Side-chain replacements in a minibinder against a bacterial DUF3291 protein

A helical tyrosine stood out in the binding site of the target, a bacterial DUF3291 domain-containing protein: arginine, isoleucine and phenylalanine side chains from an 84-residue minibinder all gathered around it. The structures and changes in binding described here came from computation, not experiment.

Target sequence: MVVTITSLKLRHLWGYFPLTYLALWVTLQVYKQKGFIKFKNTGFGYDHYTLTAWESEADMKSFSRTGAHVDAMKHAKKLAQEVRILTYKSNALPSWKEVKKLLAEKADRVVTF

Starting binder: EEEEEDEEDEEAFQKFLSTGSKAAKFFQRWMNAIKDLAKKILKKEEEASSSSSEEARKRRRRILRFIARSAKRGTMSFPAVPAQ

The predicted pose of the binder on its target:
Amino acid sequence: MVVTITSLKLRHLWGYFPLTYLALWVTLQVYKQKGFIKFKNTGFGYDHYTLTAWESEADMKSFSRTGAHVDAMKHAKKLAQEVRILTYKSNALPSWKEVKKLLAEKADRVVTF
Amino acid sequence: EEEEEDEEDEEAFQKFLSTGSKAAKFFQRWMNAIKDLAKKILKKEEEASSSSSEEARKRRRRILRFIARSAKRGTMSFPAVPAQ
Repeated sequence: MVVTITSLKLRHLWGYFPLTYLALWVTLQVYKQKGFIKFKNTGFGYDHYTLTAWESEADMKSFSRTGAHVDAMKHAKKLAQEVRILTYKSNALPSWKEVKKLLAEKADRVVTF
Repeated sequence: EEEEEDEEDEEAFQKFLSTGSKAAKFFQRWMNAIKDLAKKILKKEEEASSSSSEEARKRRRRILRFIARSAKRGTMSFPAVPAQ
């Protein structure tokens, strides 16, 4: 199982509205994607966290290169001041406490805008 | 532990909404609009399909349940999955 965890820190609280609008379309996409296992989210305010679980890295990458997710990532540059991403193999899903620690210490990508 | 984190999110967001401020009312209307839009989109997809499968119906229920739960917690966001 491949797990990808992300954090997105909003630049402004008003970005909440376009964030949720884009999230609707991405949610519709992710639930239809081959190899999708689980999607979870948490956070209200500036800091938002997501978790996705996939049968394979190839399925995850196929999701990431298409559709609403591509469009959402283009808008992330305007919405977020920071995005952190970590992808790893595991048979267990992390808690949100673990997610926050992993992203602070071991993120594969840290992008500031 | 996960259920407790969801309950904490819901408690915080609902407390904000209960203030009755202009902002709280607008957030509530927005989340309701998001849920309604999801229902419209999924209904259109069902109508565009020549056959309604059980898998498609299960998927729609999962999506709507996820969106409703996220809306109650104010936690609706999208995964920033790497394209590489």

Each mutant was made from, and compared with, the working design, meaning the best binder up to that point. Replacements were always in the binder.

The first mutant, Q84K, altered the binder's last residue, whose backbone hydrogen-bonded to target K61. Predicted affinity was essentially unchanged. The lysine only grazed K61, suggesting that this terminal bond contributed little.

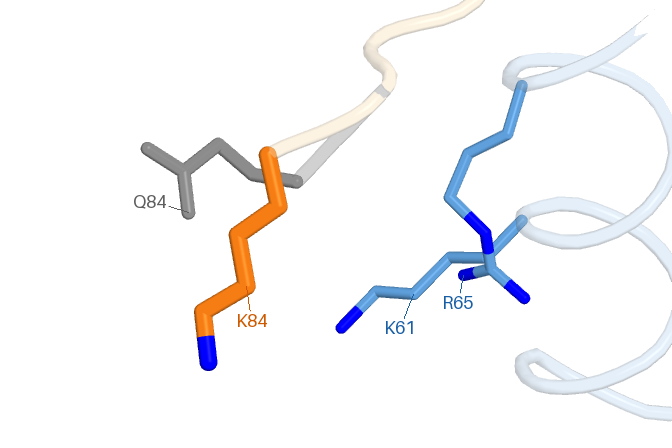
Q84K, with the old side chain in gray, the new one in orange, and target K61 and R65 in blue. Each close-up shows one of several predicted models, with close polar atoms joined by dashes; only those that persist from model to model count as bonds in the text.

F66R replaced a ring in the third helix that lay against target T27, Y31 and F39. The mutant was predicted to bind about as well. Arginine hydrogen-bonded to target N41 and the F39 backbone, gains perhaps offset by repulsion from nearby target K38.

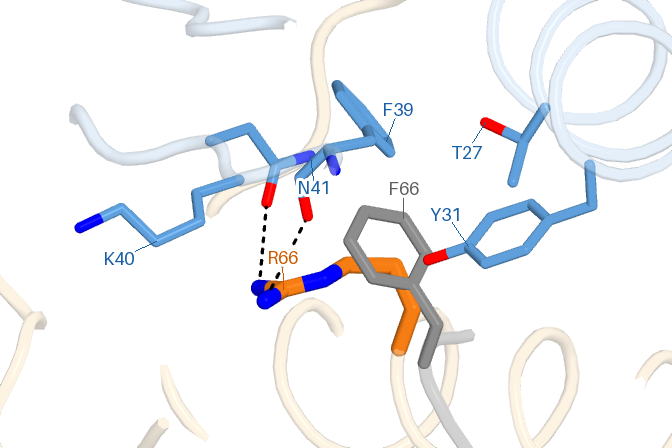
F66R with target T27, Y31, F39 and N41.

In the same helix, R59Y changed an arginine resting on target Y31 and K32. Predicted binding held steady. The tyrosine hardly reached Y31, so the original contacts were probably dispensable.

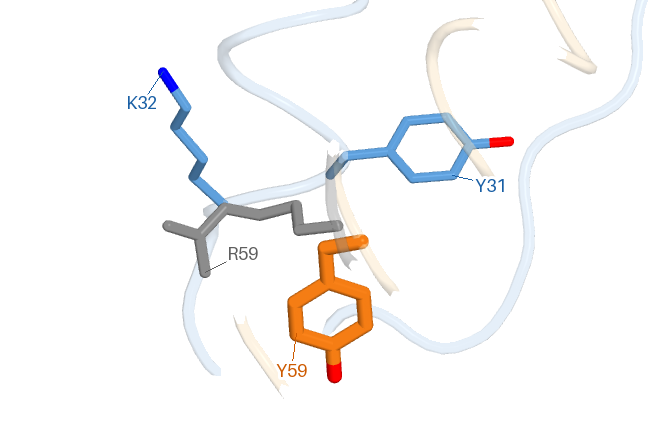
R59Y beside target Y31 and K32.

A38W enlarged a second-helix alanine that only brushed target L24. This was predicted to impair binding. Tryptophan covered target L24, T27 and L28, but binder I41 and I63 lost their hold on L28. The bulky ring seemingly displaced useful packing.

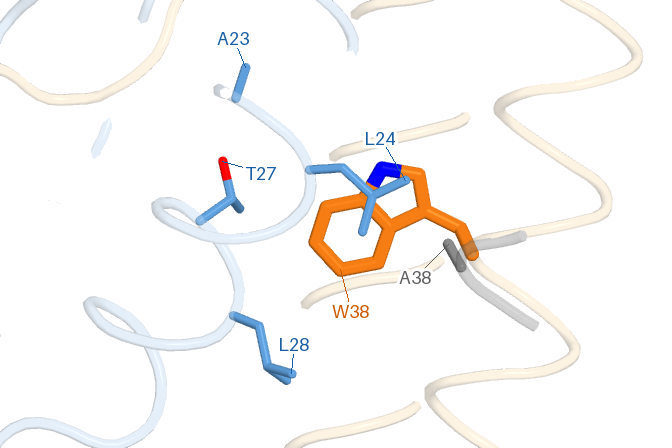
A38W near target L24, T27 and L28.

W30L, F66V and S70L came together. Binder W30 had touched target F17 and hydrogen-bonded to T20, binder F66 had covered the patch around target Y31, and binder S70 had hydrogen-bonded to target N41. Predicted affinity decreased sharply. The mutant could not be placed reliably on the target, so blaming the lost rings or hydrogen bonds would be conjecture.

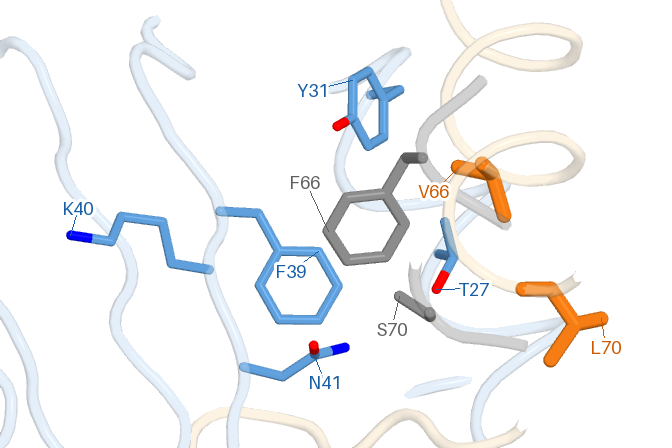
F66V and S70L, laid onto the earlier design's pose, with target Y31, F39 and N41.

T75S removed a methyl group in the binder's C-terminal loop, where threonine lay along target N41, T42 and G43 and hydrogen-bonded to N41. The mutant was predicted to bind better and became the working design. Serine bonded to the target G43 backbone instead. Being unbranched, it may have fitted its hydroxyl to this strand more easily.

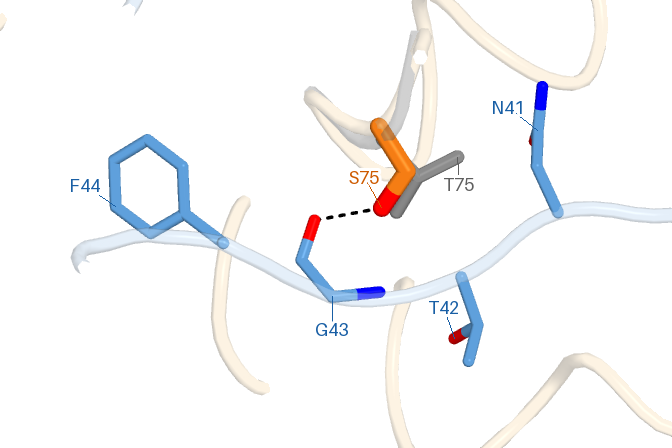
T75S along target N41, T42, G43 and F44.

F66H and A80S changed the ring beside target Y31 and a loop alanine touching target M73 and V83. Predicted affinity stayed level. Both kept those neighbours, and histidine added hydrogen bonds to target Y31, N41 and the F39 backbone. Such bonds may merely repay the cost of stripping water from polar groups.

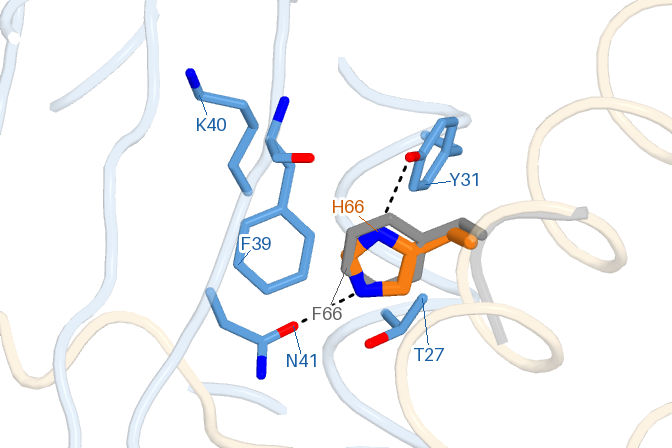
F66H among target T27, Y31, F39 and N41.

F27V and F78P replaced two phenylalanines, the first against target Y16, F17 and F44, the second among target L19, L22, A23, V26, A72 and M73. The pair was predicted to improve binding and was carried forward. Valine retained target F17, while proline retained L19, A23, V26 and M73. Proline might have stiffened the loop in a useful shape, but neither replacement was tested alone.

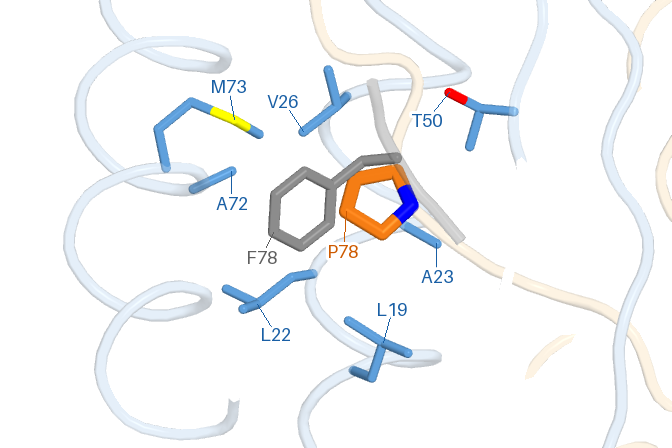
F78P with target L19, L22, A23, V26 and M73.

Next came V27T, F66E and S70T, at positions contacting target F17, the Y31 patch and N41, respectively. This mutant was predicted to bind worse. Binder T27 kept its partner, but glutamate lost target T27 and F39, and binder T70 scarcely met N41. A carboxylate plausibly suited the aromatic patch poorly, though its effect was not isolated.

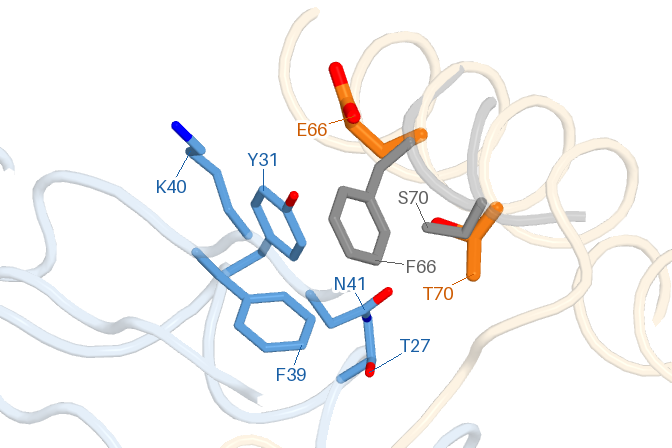
F66E and S70T facing target T27, Y31, F39 and N41.

M31A shortened a methionine touching target Y16, while V81W enlarged a valine nestled among target T4, W54, M60, F63, S64 and H69. Together they were predicted to impair binding severely. Alanine nearly lost Y16, and tryptophan lay outside the valine's pocket, against target M73, A76, K77 and I85. It was probably too large to enter.

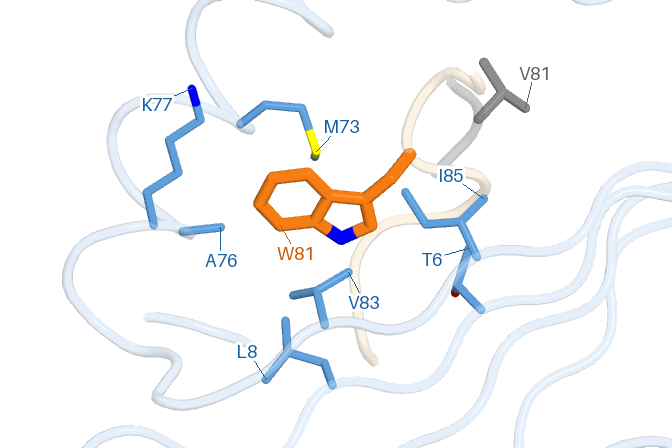
V81W with target M73, A76, K77 and I85.

L37I, P79V and V81N altered a leucine on target L24, a proline against target V26, T27, V30, F39 and F63, and the same pocket valine. A large decrease in predicted affinity followed. Isoleucine still met L24, but binder V79 lost the proline's packing, and asparagine kept only target T4 and a backbone hydrogen bond to H69. Vacating these largely nonpolar surfaces was the likely cost.

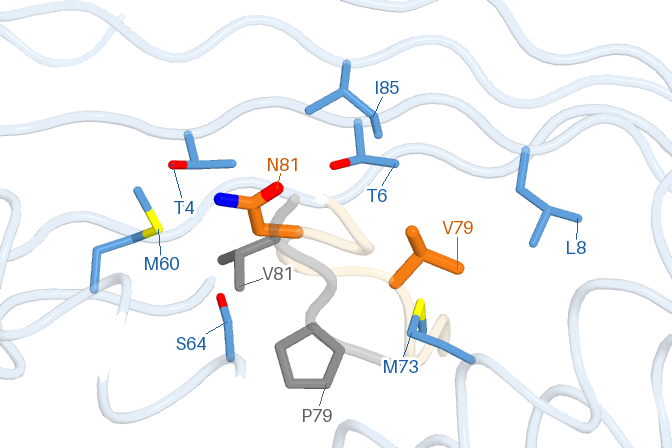
P79V and V81N, with the old binder laid onto the new pose, near target T4, M60, S64 and M73.

M76F exchanged a loop methionine lying on target T20, A23 and L24. Predicted binding was much the same. Phenylalanine kept these partners and reached target T27, so the surface apparently accepted either hydrophobic shape.

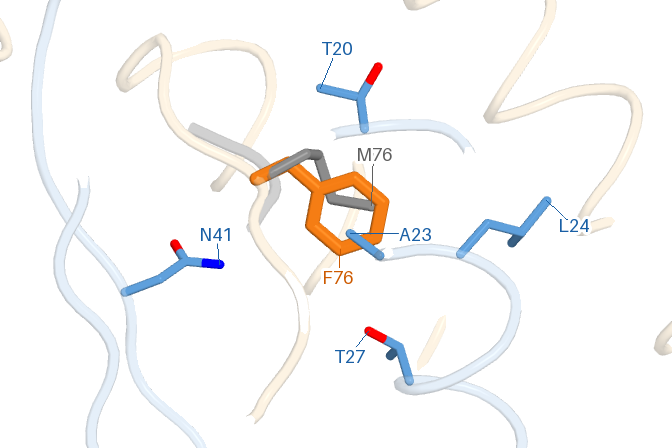
M76F over target T20, A23, L24 and T27.

F66K replaced the ring at the target's Y31 patch, and P78F restored phenylalanine where proline touched target L19, A23, V26 and M73. Predicted affinity showed no clear shift. Lysine stayed against target Y31 and F39 and hydrogen-bonded to N41, while phenylalanine regained target L22 and A72. Proline thus seemed nonessential here, unless the two effects cancelled.

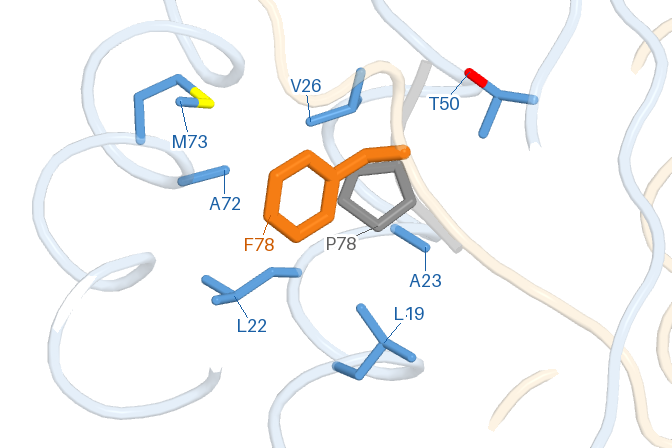
P78F among target L19, L22, A23, V26 and A72.

S70G and S75D replaced serines that hydrogen-bonded to target N41 and the G43 backbone, respectively. The mutant was predicted to bind far worse. Glycine made no lasting contact, whereas aspartate bonded to target H48 and the T42 and G43 backbones. Those contacts did not explain so large a loss; glycine may have loosened the helix, or burying a charge may have been costly.

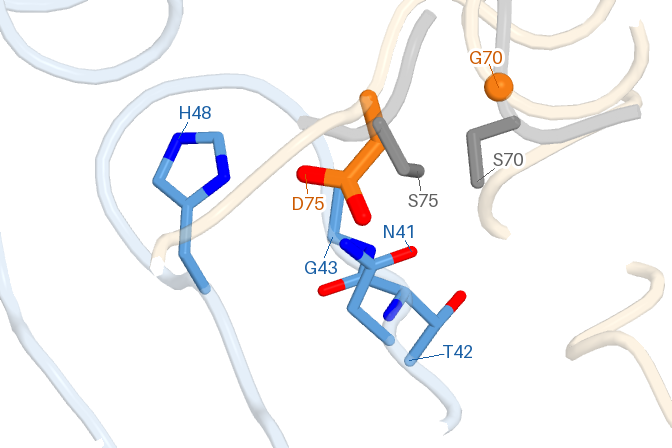
S75D and S70G beside target N41, T42, G43 and H48.

D6E, F13M and I63V changed an aspartate skimming target W96, a first-helix ring on target F44, and a third-helix isoleucine on target L28 and Y31. Predicted affinity increased, and all three entered the working design. Glutamate had no stable partner, methionine kept F44, and valine added target T27. Binder D9 also gained a salt bridge to target K100. The helices may have settled more favorably, but no single replacement could be credited.

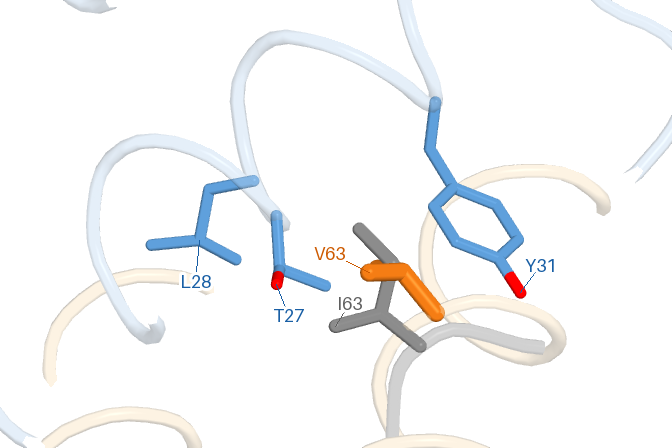
I63V against target T27, L28 and Y31.

E3D and A12K altered a loop glutamate lacking any consistent contact and a first-helix alanine on target F44. The mutant was predicted to bind no better or worse. Aspartate hydrogen-bonded to the target W96 backbone, and lysine kept F44. Losses elsewhere, including binder D9's salt bridge, may have balanced the gains.

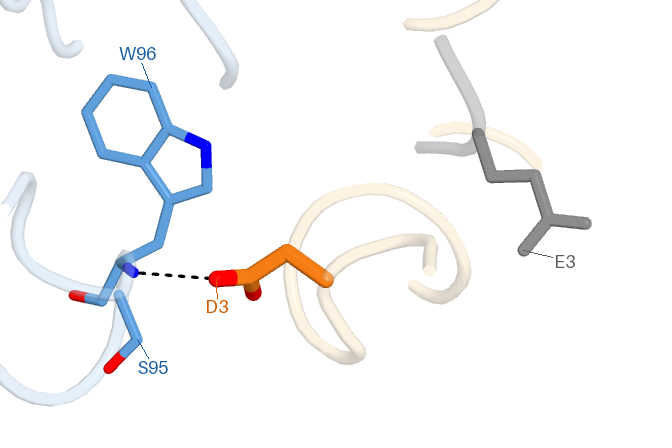
E3D, with the old binder laid onto the new pose, beside target S95 and W96.

V63T and V81A replaced the valine on target T27, L28 and Y31 and the one in the pocket lined by target W54. Predicted affinity remained similar. Threonine kept L28 and Y31, while alanine retained target M60, F63 and S64 and the backbone bond to H69. The pocket apparently tolerated a smaller nonpolar occupant.

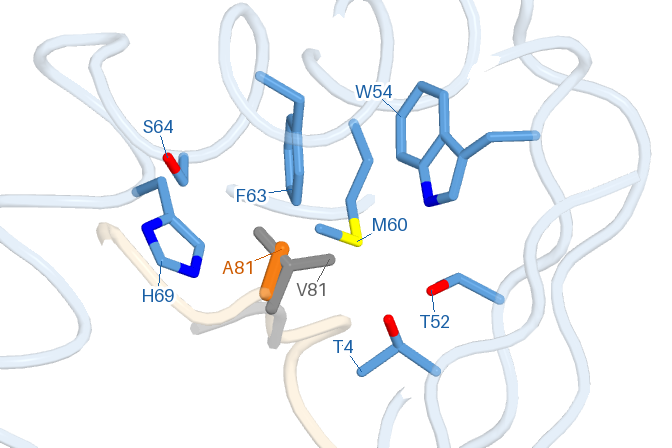
V81A with target T4, W54, M60, F63, S64 and H69.

The best design overall carried D6E, F13M, F27V, I63V, T75S and F78P, and was predicted to bind far better than the starting binder.

Final binder: EEEEEEEEDEEAMQKFLSTGSKAAKFVQRWMNAIKDLAKKILKKEEEASSSSSEEARKRRRRVLRFIARSAKRGSMSPPAVPAQ

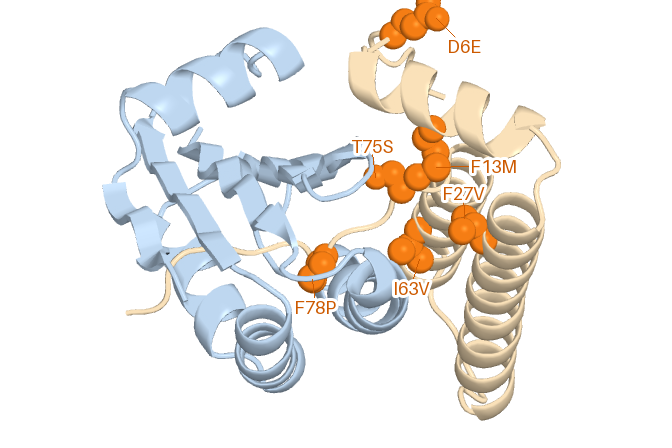
The final complex, with the target in pale blue, the binder in pale orange, and side chains that differ from the start as orange spheres.

Taken together, the predictions favored broad hydrophobic coverage of the target surface from Y16 to Y31. Binder W30, I34, L37, I41, V63 and I67 supplied much of it, and extra bulk at binder position 38 was unfavorable. Position 66 accepted phenylalanine, histidine, arginine or lysine, all able to reach target Y31 and F39, whereas valine and glutamate appeared only in combinations predicted to bind worse.

In the binder's loop, the predictions favored serine at 75 beside the target backbone, methionine or phenylalanine at 76, proline or phenylalanine at 78, proline at 79, and a small nonpolar residue at 81. They argued against aspartate at 75, valine at 79, tryptophan or asparagine at 81, and replacing binder S70, although each of these warnings rested on mutants with several replacements. Additional hydrogen bonds alone were a poor guide to predicted affinity.